Mutating a minibinder against a TGS domain-containing protein

The target is a TGS domain-containing protein from unclassified Chloroflexota.

Target sequence, possibly one domain of the protein: MFEMIISVQLHTILQRQTPEGLVRAMEVSLSDGCTIADLIAHLGIKLSPDALLIAVNGRVADVHQPLSNGDHINLMPAISGG

Starting binder sequence: SEEEELEEEIEELLEDVGEVFRNMKRFLKEEEGEEEREEIYEEWEKFSKKFLRILKKNNPDVKETEERLYRIIEDVLYEQ

The two are predicted to dock like this:
């Protein structure tokens, strides 16, 4: 089984509260062939893909974009929490 | 009030837009040439247009956020 390592920067309500503090960045291991949609599911993000903004390696992307090993992802919601 | 809560959440989102723009700039490698600056600017505009479209779809009472986004773009463009 071949896996990719993806670097993810999480913004606003996507950030993860832990006992050590707020987690803004993490590395994620995914199988080859995964897309950004698969990453979102792996992270447990429940927001509709239509409410998320995605940048891959500094460029705007969508959920259908395939991931490559070493990709650097920014995820941000464009909705209010209420 | 609901209006005050919405505005506070939008301010938080805009602060993070700035952080995203700084990350995009860092990753695309800050270049001295005007052509690289234009490419980064175009990606920031693309991001901003998607942000506004999504925000307004989910929060139809949002106003005057476009001007604030362009101010963020200018601030990040000229940061070191």

All structures and binding effects here are computed rather than measured, and they may be mistaken.

The first variant changes the binder's L to N at position 13, D to A at position 16 and F to R at position 27, all in helix 1. As a result, much predicted affinity is lost relative to the start. N13 keeps the leucine's contact with target M76 and reaches I79, A16 gives up a hydrogen bond to the backbone of target T12, and R27 hydrogen bonds to target H72 but leaves N57. A polar amide against methionine may be costly, though the mutations cannot be separated here. The starting design remains the current lead.

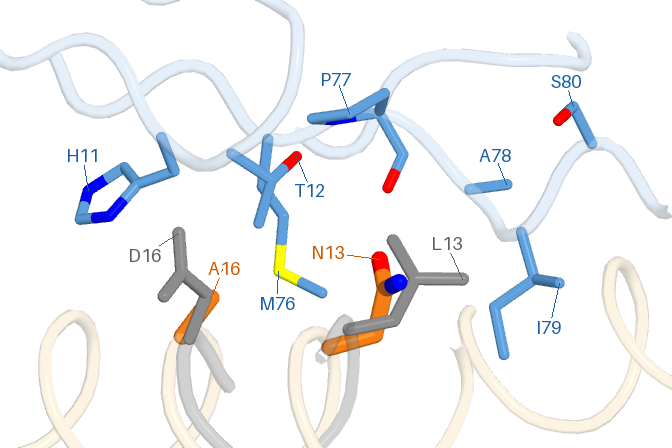
Binder L to N at position 13 and D to A at position 16, with old side chains in gray, new ones in orange and target residues, including H11, T12, M76 and I79, in blue. Only one of the repeated predictions is pictured each time, with dashes for its possible hydrogen bonds; a bond that most other predictions lack is treated as absent in the text.

If I had to sum up the prediction for L to I at position 28 with N to H at position 58 in a word, it'd be neutral. In helix 1, binder L28 rests on target G58, whereas I28 only grazes N57. In helix 2, binder H58 finds target I79, where the asparagine has no lasting partner. Small gains and losses may cancel, and neither mutation is kept.

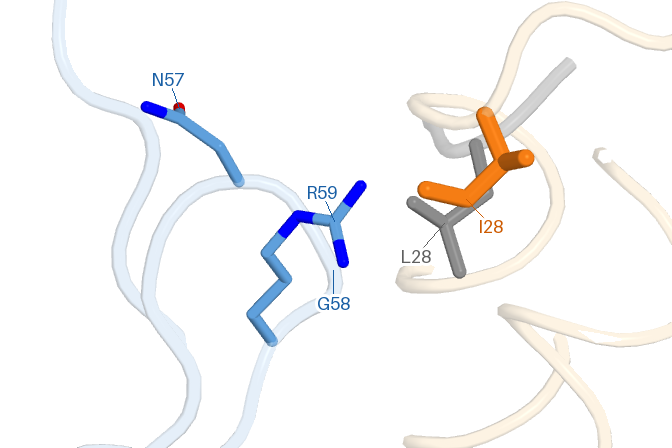
Binder L to I at position 28, beside target N57, G58 and R59.

For the binder in complex with the target, E to Q at position 43 with F to Y at position 51 is predicted to reduce affinity. Both sit in helix 2. Q43 preserves the hydrogen bond to the backbone of target V60 but leaves R59, and Y51 stays on target M76 and A78 but leaves L53. Removing a negative charge near arginine could hurt, as could adding a hydroxyl to a nonpolar patch. The current lead stays.

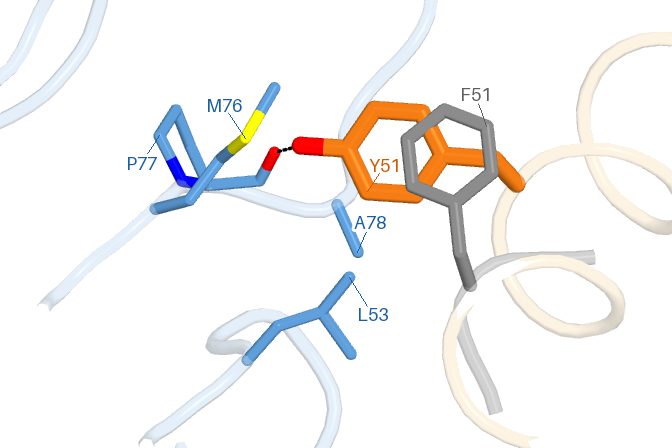
Binder F to Y at position 51, with target L53, M76, P77 and A78.

The next variant has E to D at position 9 and F to L at position 51; computed affinity decreases relative to the current lead. Binder E9, in helix 1, lies against target S80 and G81 and hydrogen bonds to the G81 backbone, which the shorter aspartate hardly reaches. L51 holds target L53 and A78 but not M76. Both side chains shrink, so lost reach is a plausible cause. Both mutations are dropped.

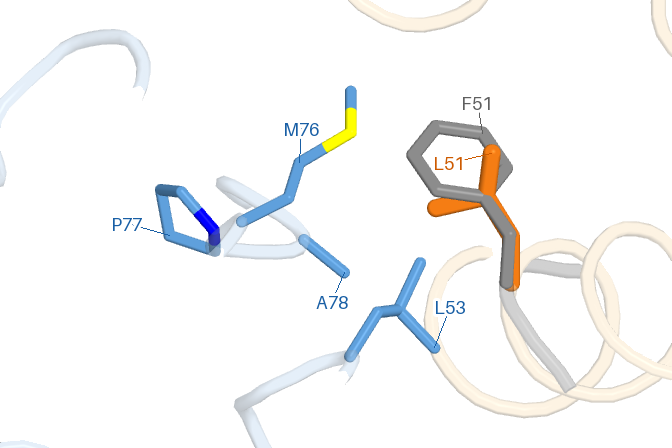
Binder F to L at position 51, with target L53, M76, P77 and A78.

V to I at position 20 in the binder, when compared with the current lead, produces looser predicted binding. From helix 1, the valine fits against target H11, N74 and M76. Isoleucine loses N74, and the hydrogen bond from binder N23 to that residue goes too, as does the contact between binder M24 and target A55. The site seems tight enough for a single extra carbon to disturb its neighbors. Valine stays.

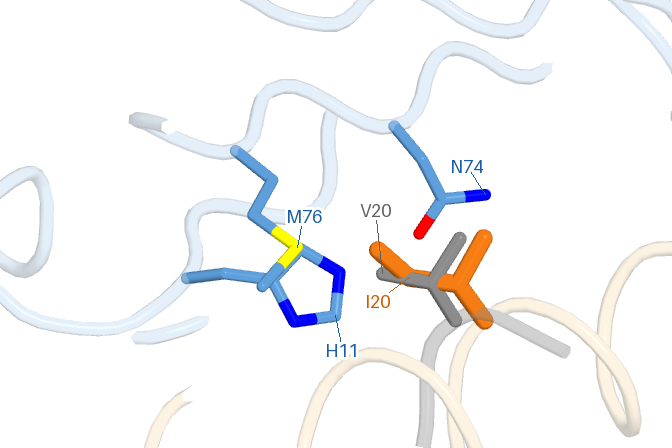
Binder V to I at position 20, among target H11, N74 and M76.

As a result of F to R at position 27, E to Q at position 43 and F to Y at position 51, predicted affinity falls steeply. The original side chains meet the target at N57 and H72, at R59 and V60, and around L53, respectively. The variant cannot be placed reliably on the target, so there are no new contacts to explain the fall. It is set aside.

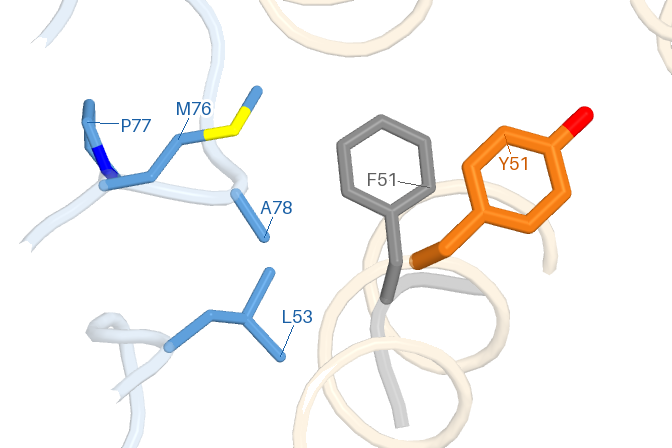
Binder F to Y at position 51, laid onto the current lead's pose, with target L53, M76, P77 and A78.

If I had to sum up E to D at position 9 with F to K at position 51, the prediction would be far worse. No trustworthy arrangement of the complex emerges. Lysine would bring a charge to target L53, M76 and A78, where phenylalanine offers a nonpolar ring. That is a likely penalty, although the shortened binder residue 9 may share the blame. The current lead is unchanged.

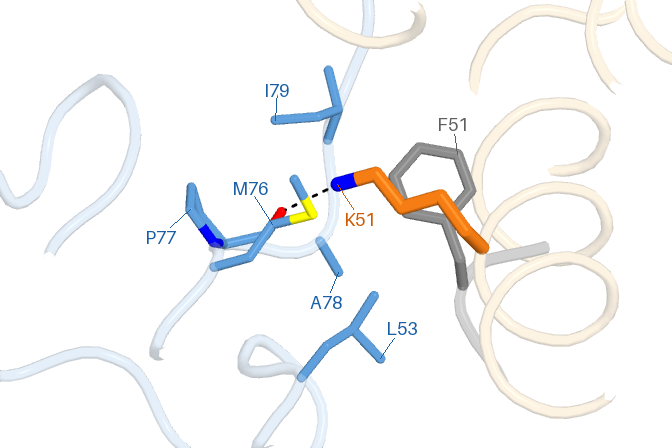
Binder F to K at position 51, with target L53 and M76 through I79.

For the binder in complex with the target, F to R at position 27, L to I at position 28 and P to I at position 60 together enhance predicted affinity. R27 lies along target N57 and H72, as the phenylalanine does, and adds G58, which I28 also touches. In a binder loop, I60 reaches target I79, where proline makes no steady contact. Binder E9 gains hydrogen bonding to target S80, and binder D16 to target H11. Fuller coverage of these target loops may explain the gain, but no single mutation can claim it. This variant becomes the current lead.

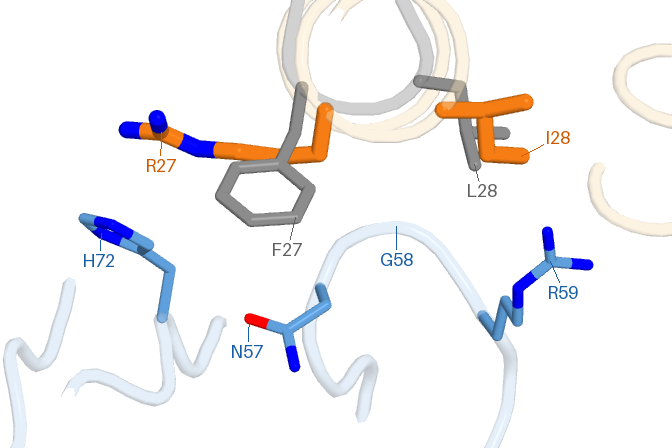
Binder F to R at position 27 and L to I at position 28, with target N57, G58, R59 and H72.

The next variant has R to F at position 27 and I to L at position 28; modelled affinity decreases relative to the current lead. F27 loses target G58, L28 touches target G58 and R59, and the hydrogen bond between binder D16 and target H11 disappears. Because binder I60 is still present, this reversal suggests that R27 and I28 contribute as a pair, without showing which matters more. Both are retained.

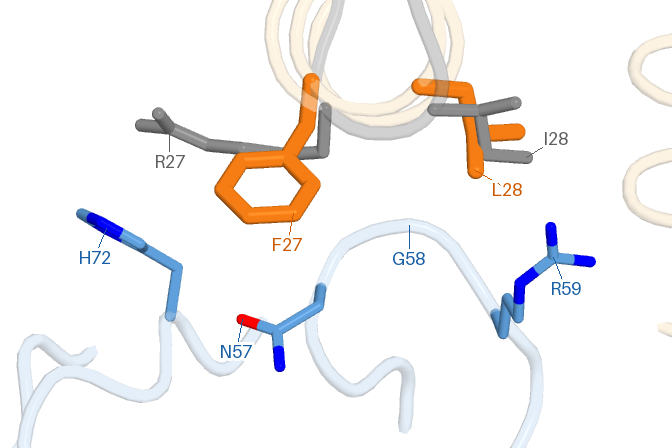
Binder R to F at position 27 and I to L at position 28, with target N57, G58, R59 and H72.

N to D at position 23 with W to L at position 44, when compared with the current lead, produces tighter predicted binding. D23, in helix 1, hydrogen bonds to target N74 just as the asparagine does, and neither residue at position 44, in helix 2, steadily touches the target. Elsewhere, binder V20 picks up target N74 and binder N58 picks up target I79. A carboxylate may accept the hydrogen bond more strongly, but the contacts explain little. Both mutations are carried forward.

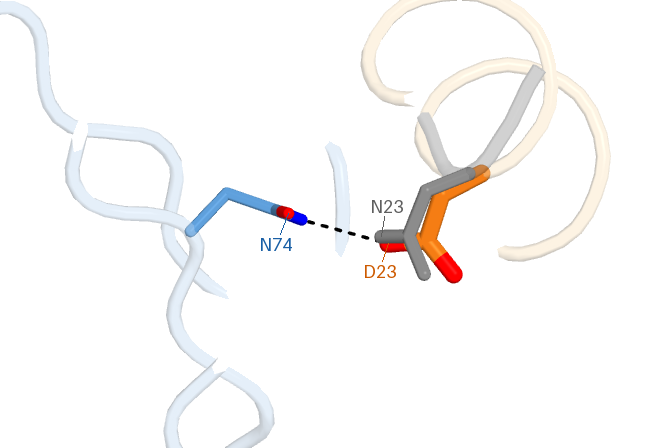
Binder N to D at position 23, beside target N74.

As a result of E to M at position 19, V to D at position 20 and F to H at position 51, a great deal of computed affinity is lost. In the current lead, E19 only brushes target H11, while V20 sits on target H11 and N74, and F51 on target L53 and A78. The variant has no dependable binding geometry, so I can only infer that making these packed positions polar is costly. It is dropped.

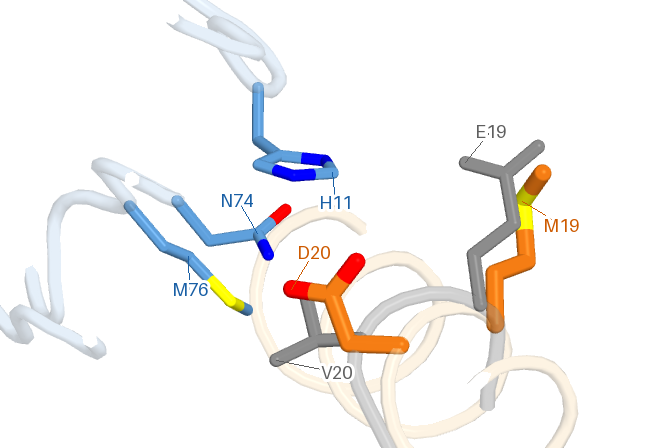
Binder V to D at position 20 and E to M at position 19, laid onto the current lead's pose, with target H11, N74 and M76.

If I had to sum up the prediction for D to A at position 16 in a word, it'd be better. The aspartate hydrogen bonds to target H11 and the backbone of T12. Alanine gives up those bonds and nestles against target H11 and M76. Perhaps the bonds do not repay the cost of stripping water from a charge. The same mutation appears in the first variant, whose poor showing therefore probably reflects its companions or its background. A16 joins the current lead.

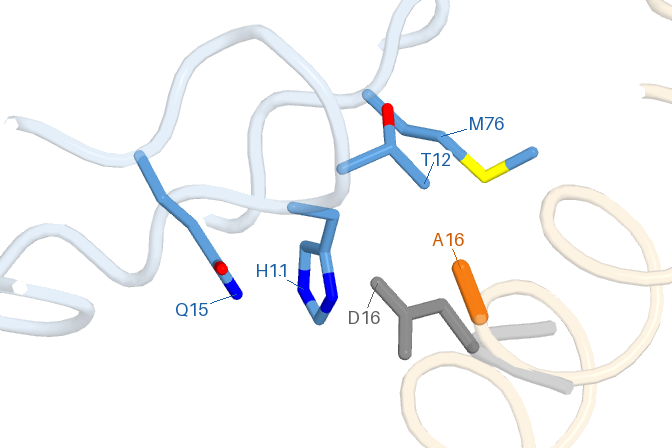
Binder D to A at position 16, with target H11, T12, Q15 and M76.

For the binder in complex with the target, A to M at position 16, E to K at position 31 and L to I at position 55 together reduce predicted affinity sharply. The bulkier M16 touches target T12 instead of H11 and M76. K31, in helix 1, reverses a charge and forfeits a salt bridge with target R59. I55, in helix 2, only skims target A78 and I79, whereas leucine sits against I79, and binder I60 loses that residue as well. Any of these losses could matter, and none of the mutations is kept.

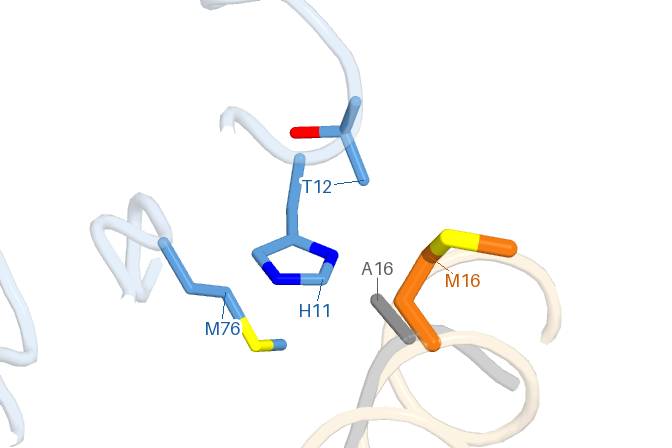
Binder A to M at position 16, with target H11, T12 and M76.

The next variant has K to L at position 50; expected affinity roughly matches the current lead. The lysine, in helix 2, leans on target L53, presumably through its hydrocarbon stem, while leucine makes only glancing contact with target L53 and V60. Extra hydrophobicity seems to buy nothing without a closer fit. Lysine stays.

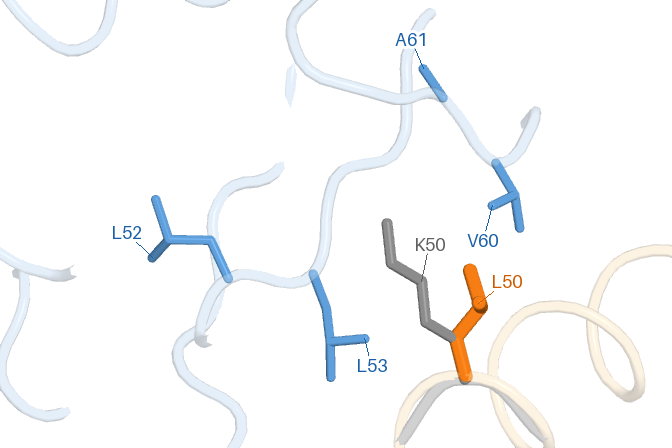
Binder K to L at position 50, with target L52, L53, V60 and A61.

E to D at position 9, R to K at position 27 and F to D at position 47, when compared with the current lead, produce much looser predicted binding. D9 loses the hydrogen bonds to target S80 and G81, and K27 loses target G58 and H72 and scarcely meets N57. F47, in helix 2, spans target L53, V60 and M76, whereas D47 forms a salt bridge with target R59 and a hydrogen bond to the V60 backbone. The binder shifts on the target, and the new polar contacts apparently cannot replace what is lost. The current lead stands.

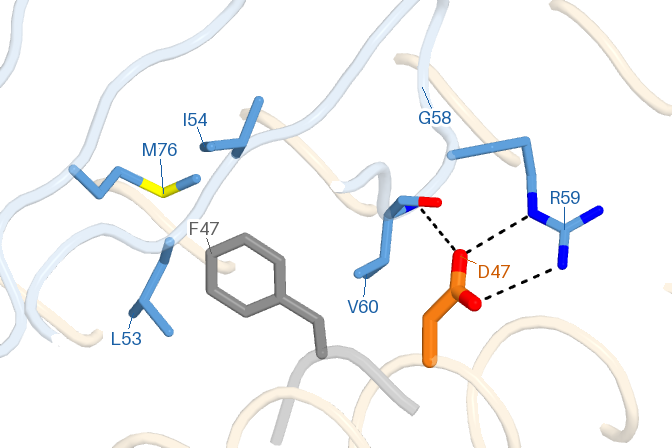
Binder F to D at position 47, with target residues including L53, R59, V60 and M76.

As a result of K to Q at position 46, modelled affinity drops a long way. The lysine, in helix 2, rests against target V60, and with glutamine the binder's placement becomes uncertain. Lysine's length or charge may matter, but that modest contact does not explain so large an effect. K46 is retained.

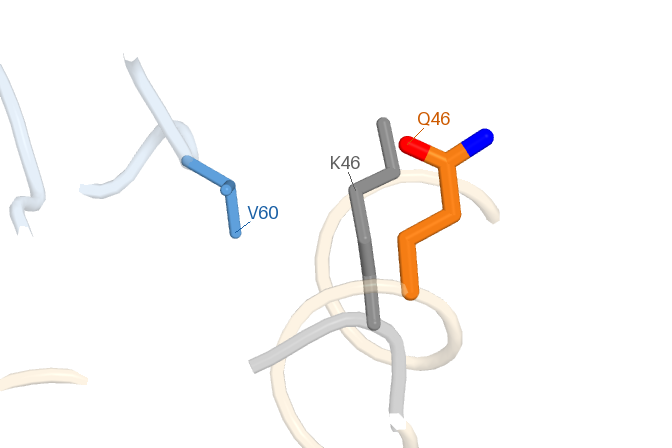
Binder K to Q at position 46, beside target V60.

If I had to sum up the prediction for I to D at position 28 in a word, it'd be worse. Aspartate trades the contact with target G58 for a salt bridge with R59. Meanwhile, binder R27 comes off target G58, and binder E39 no longer lies against target R59. With acidic partners already around that arginine, another is probably worth less than nonpolar cover over the glycine. Isoleucine stays.

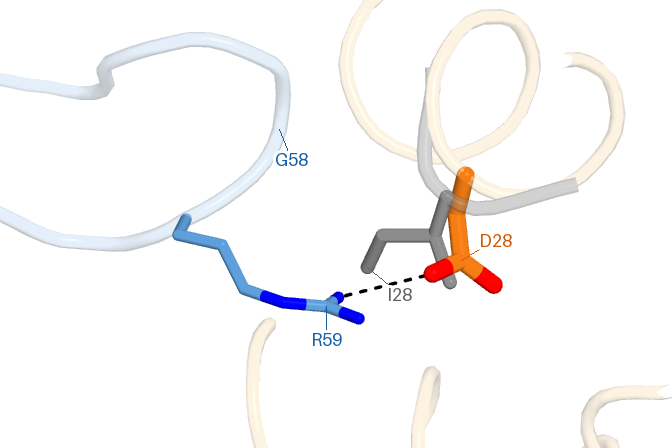
Binder I to D at position 28, beside target G58 and R59.

For the binder in complex with the target, E to D at position 12, M to K at position 24 and I to H at position 60 are together predicted to reduce affinity greatly. In helix 1, E12 hardly meets target T12, but M24 covers target A55 and G58, and in the loop I60 holds target I79. The variant yields no reliable complex. Replacing nonpolar contacts with charged or polar groups is a reasonable suspect, and the mutations are dropped.

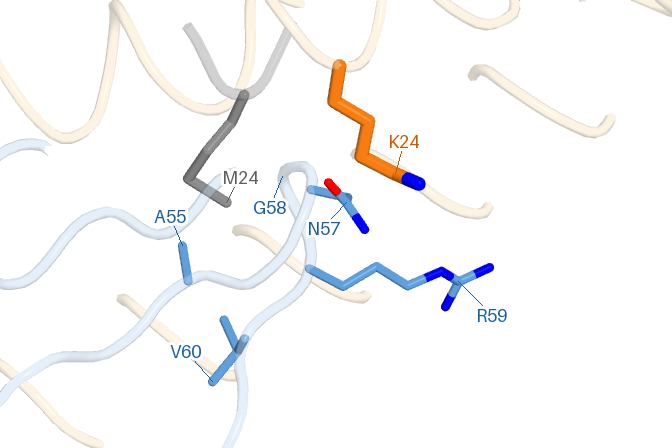
Binder M to K at position 24, with target A55 and N57 through V60.

The next variant has E to D at position 9 and V to S at position 17; predicted affinity falls far below the current lead. E9 hydrogen bonds to target S80 and G81, and V17, also in helix 1, presses on target M76. The new side chains cannot be located with confidence, though shorter reach and a hydroxyl beside methionine could both hurt. Neither mutation is kept.

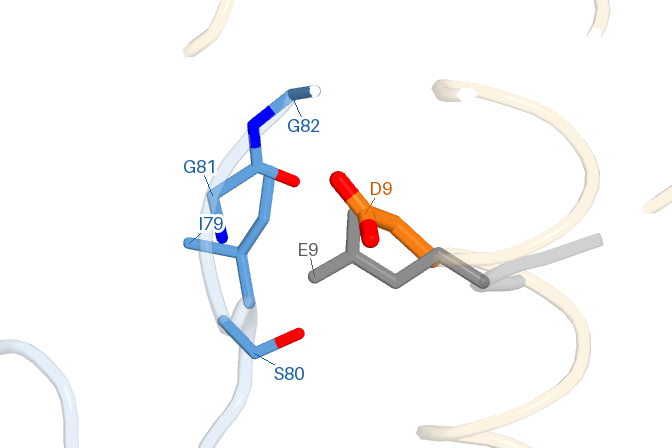
Binder E to D at position 9, laid onto the current lead's pose, with target I79, S80, G81 and G82.

The best design overall carries D to A at position 16, N to D at position 23, F to R at position 27, L to I at position 28, W to L at position 44 and P to I at position 60. It is predicted to bind far better than the start, and its interface is modelled with confidence.

Final binder sequence: SEEEELEEEIEELLEAVGEVFRDMKRRIKEEEGEEEREEIYEELEKFSKKFLRILKKNNIDVKETEERLYRIIEDVLYEQ

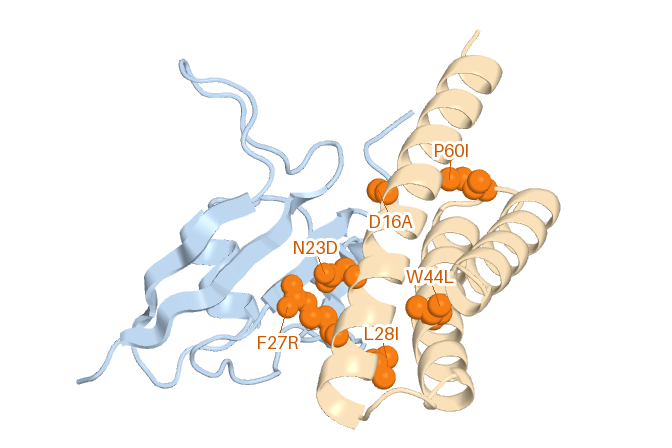
The whole final complex, with the target in pale blue, the binder in pale orange and the side chains that differ from the start as orange spheres.

The predictions favor a binder whose two helices lay a nonpolar face over target L53, A55, V60, M76 and A78. On helix 1, that means L13, V17 and M24, with a small alanine at position 16 and valine in preference to isoleucine at position 20. On helix 2, it means the aromatic F47 and F51, flanked by I54 and a lysine at position 46, while position 50 tolerates lysine or leucine. Binder L55 and I60 extend the nonpolar cover to target I79, and binder I28 covers target G58.

Around this core, the predictions favor polar side chains that reach their partners: binder E9 to target S80 and G81, binder D23 to target H72 and N74, and binder R27 along target N57, G58 and H72. Binder E31, E32 and E39 form salt bridges with target R59, and binder E43 hydrogen bonds to the backbone of target V60.

The clearest things to avoid in the binder, each tested alone, are isoleucine at position 20, aspartate at position 16 or 28, and glutamine at position 46. On the weaker evidence of combined mutations, the predictions also disfavor shortening E9, reversing the charge of E31, placing a bulky residue at position 16, replacing F51, and putting polar or charged groups into the nonpolar face.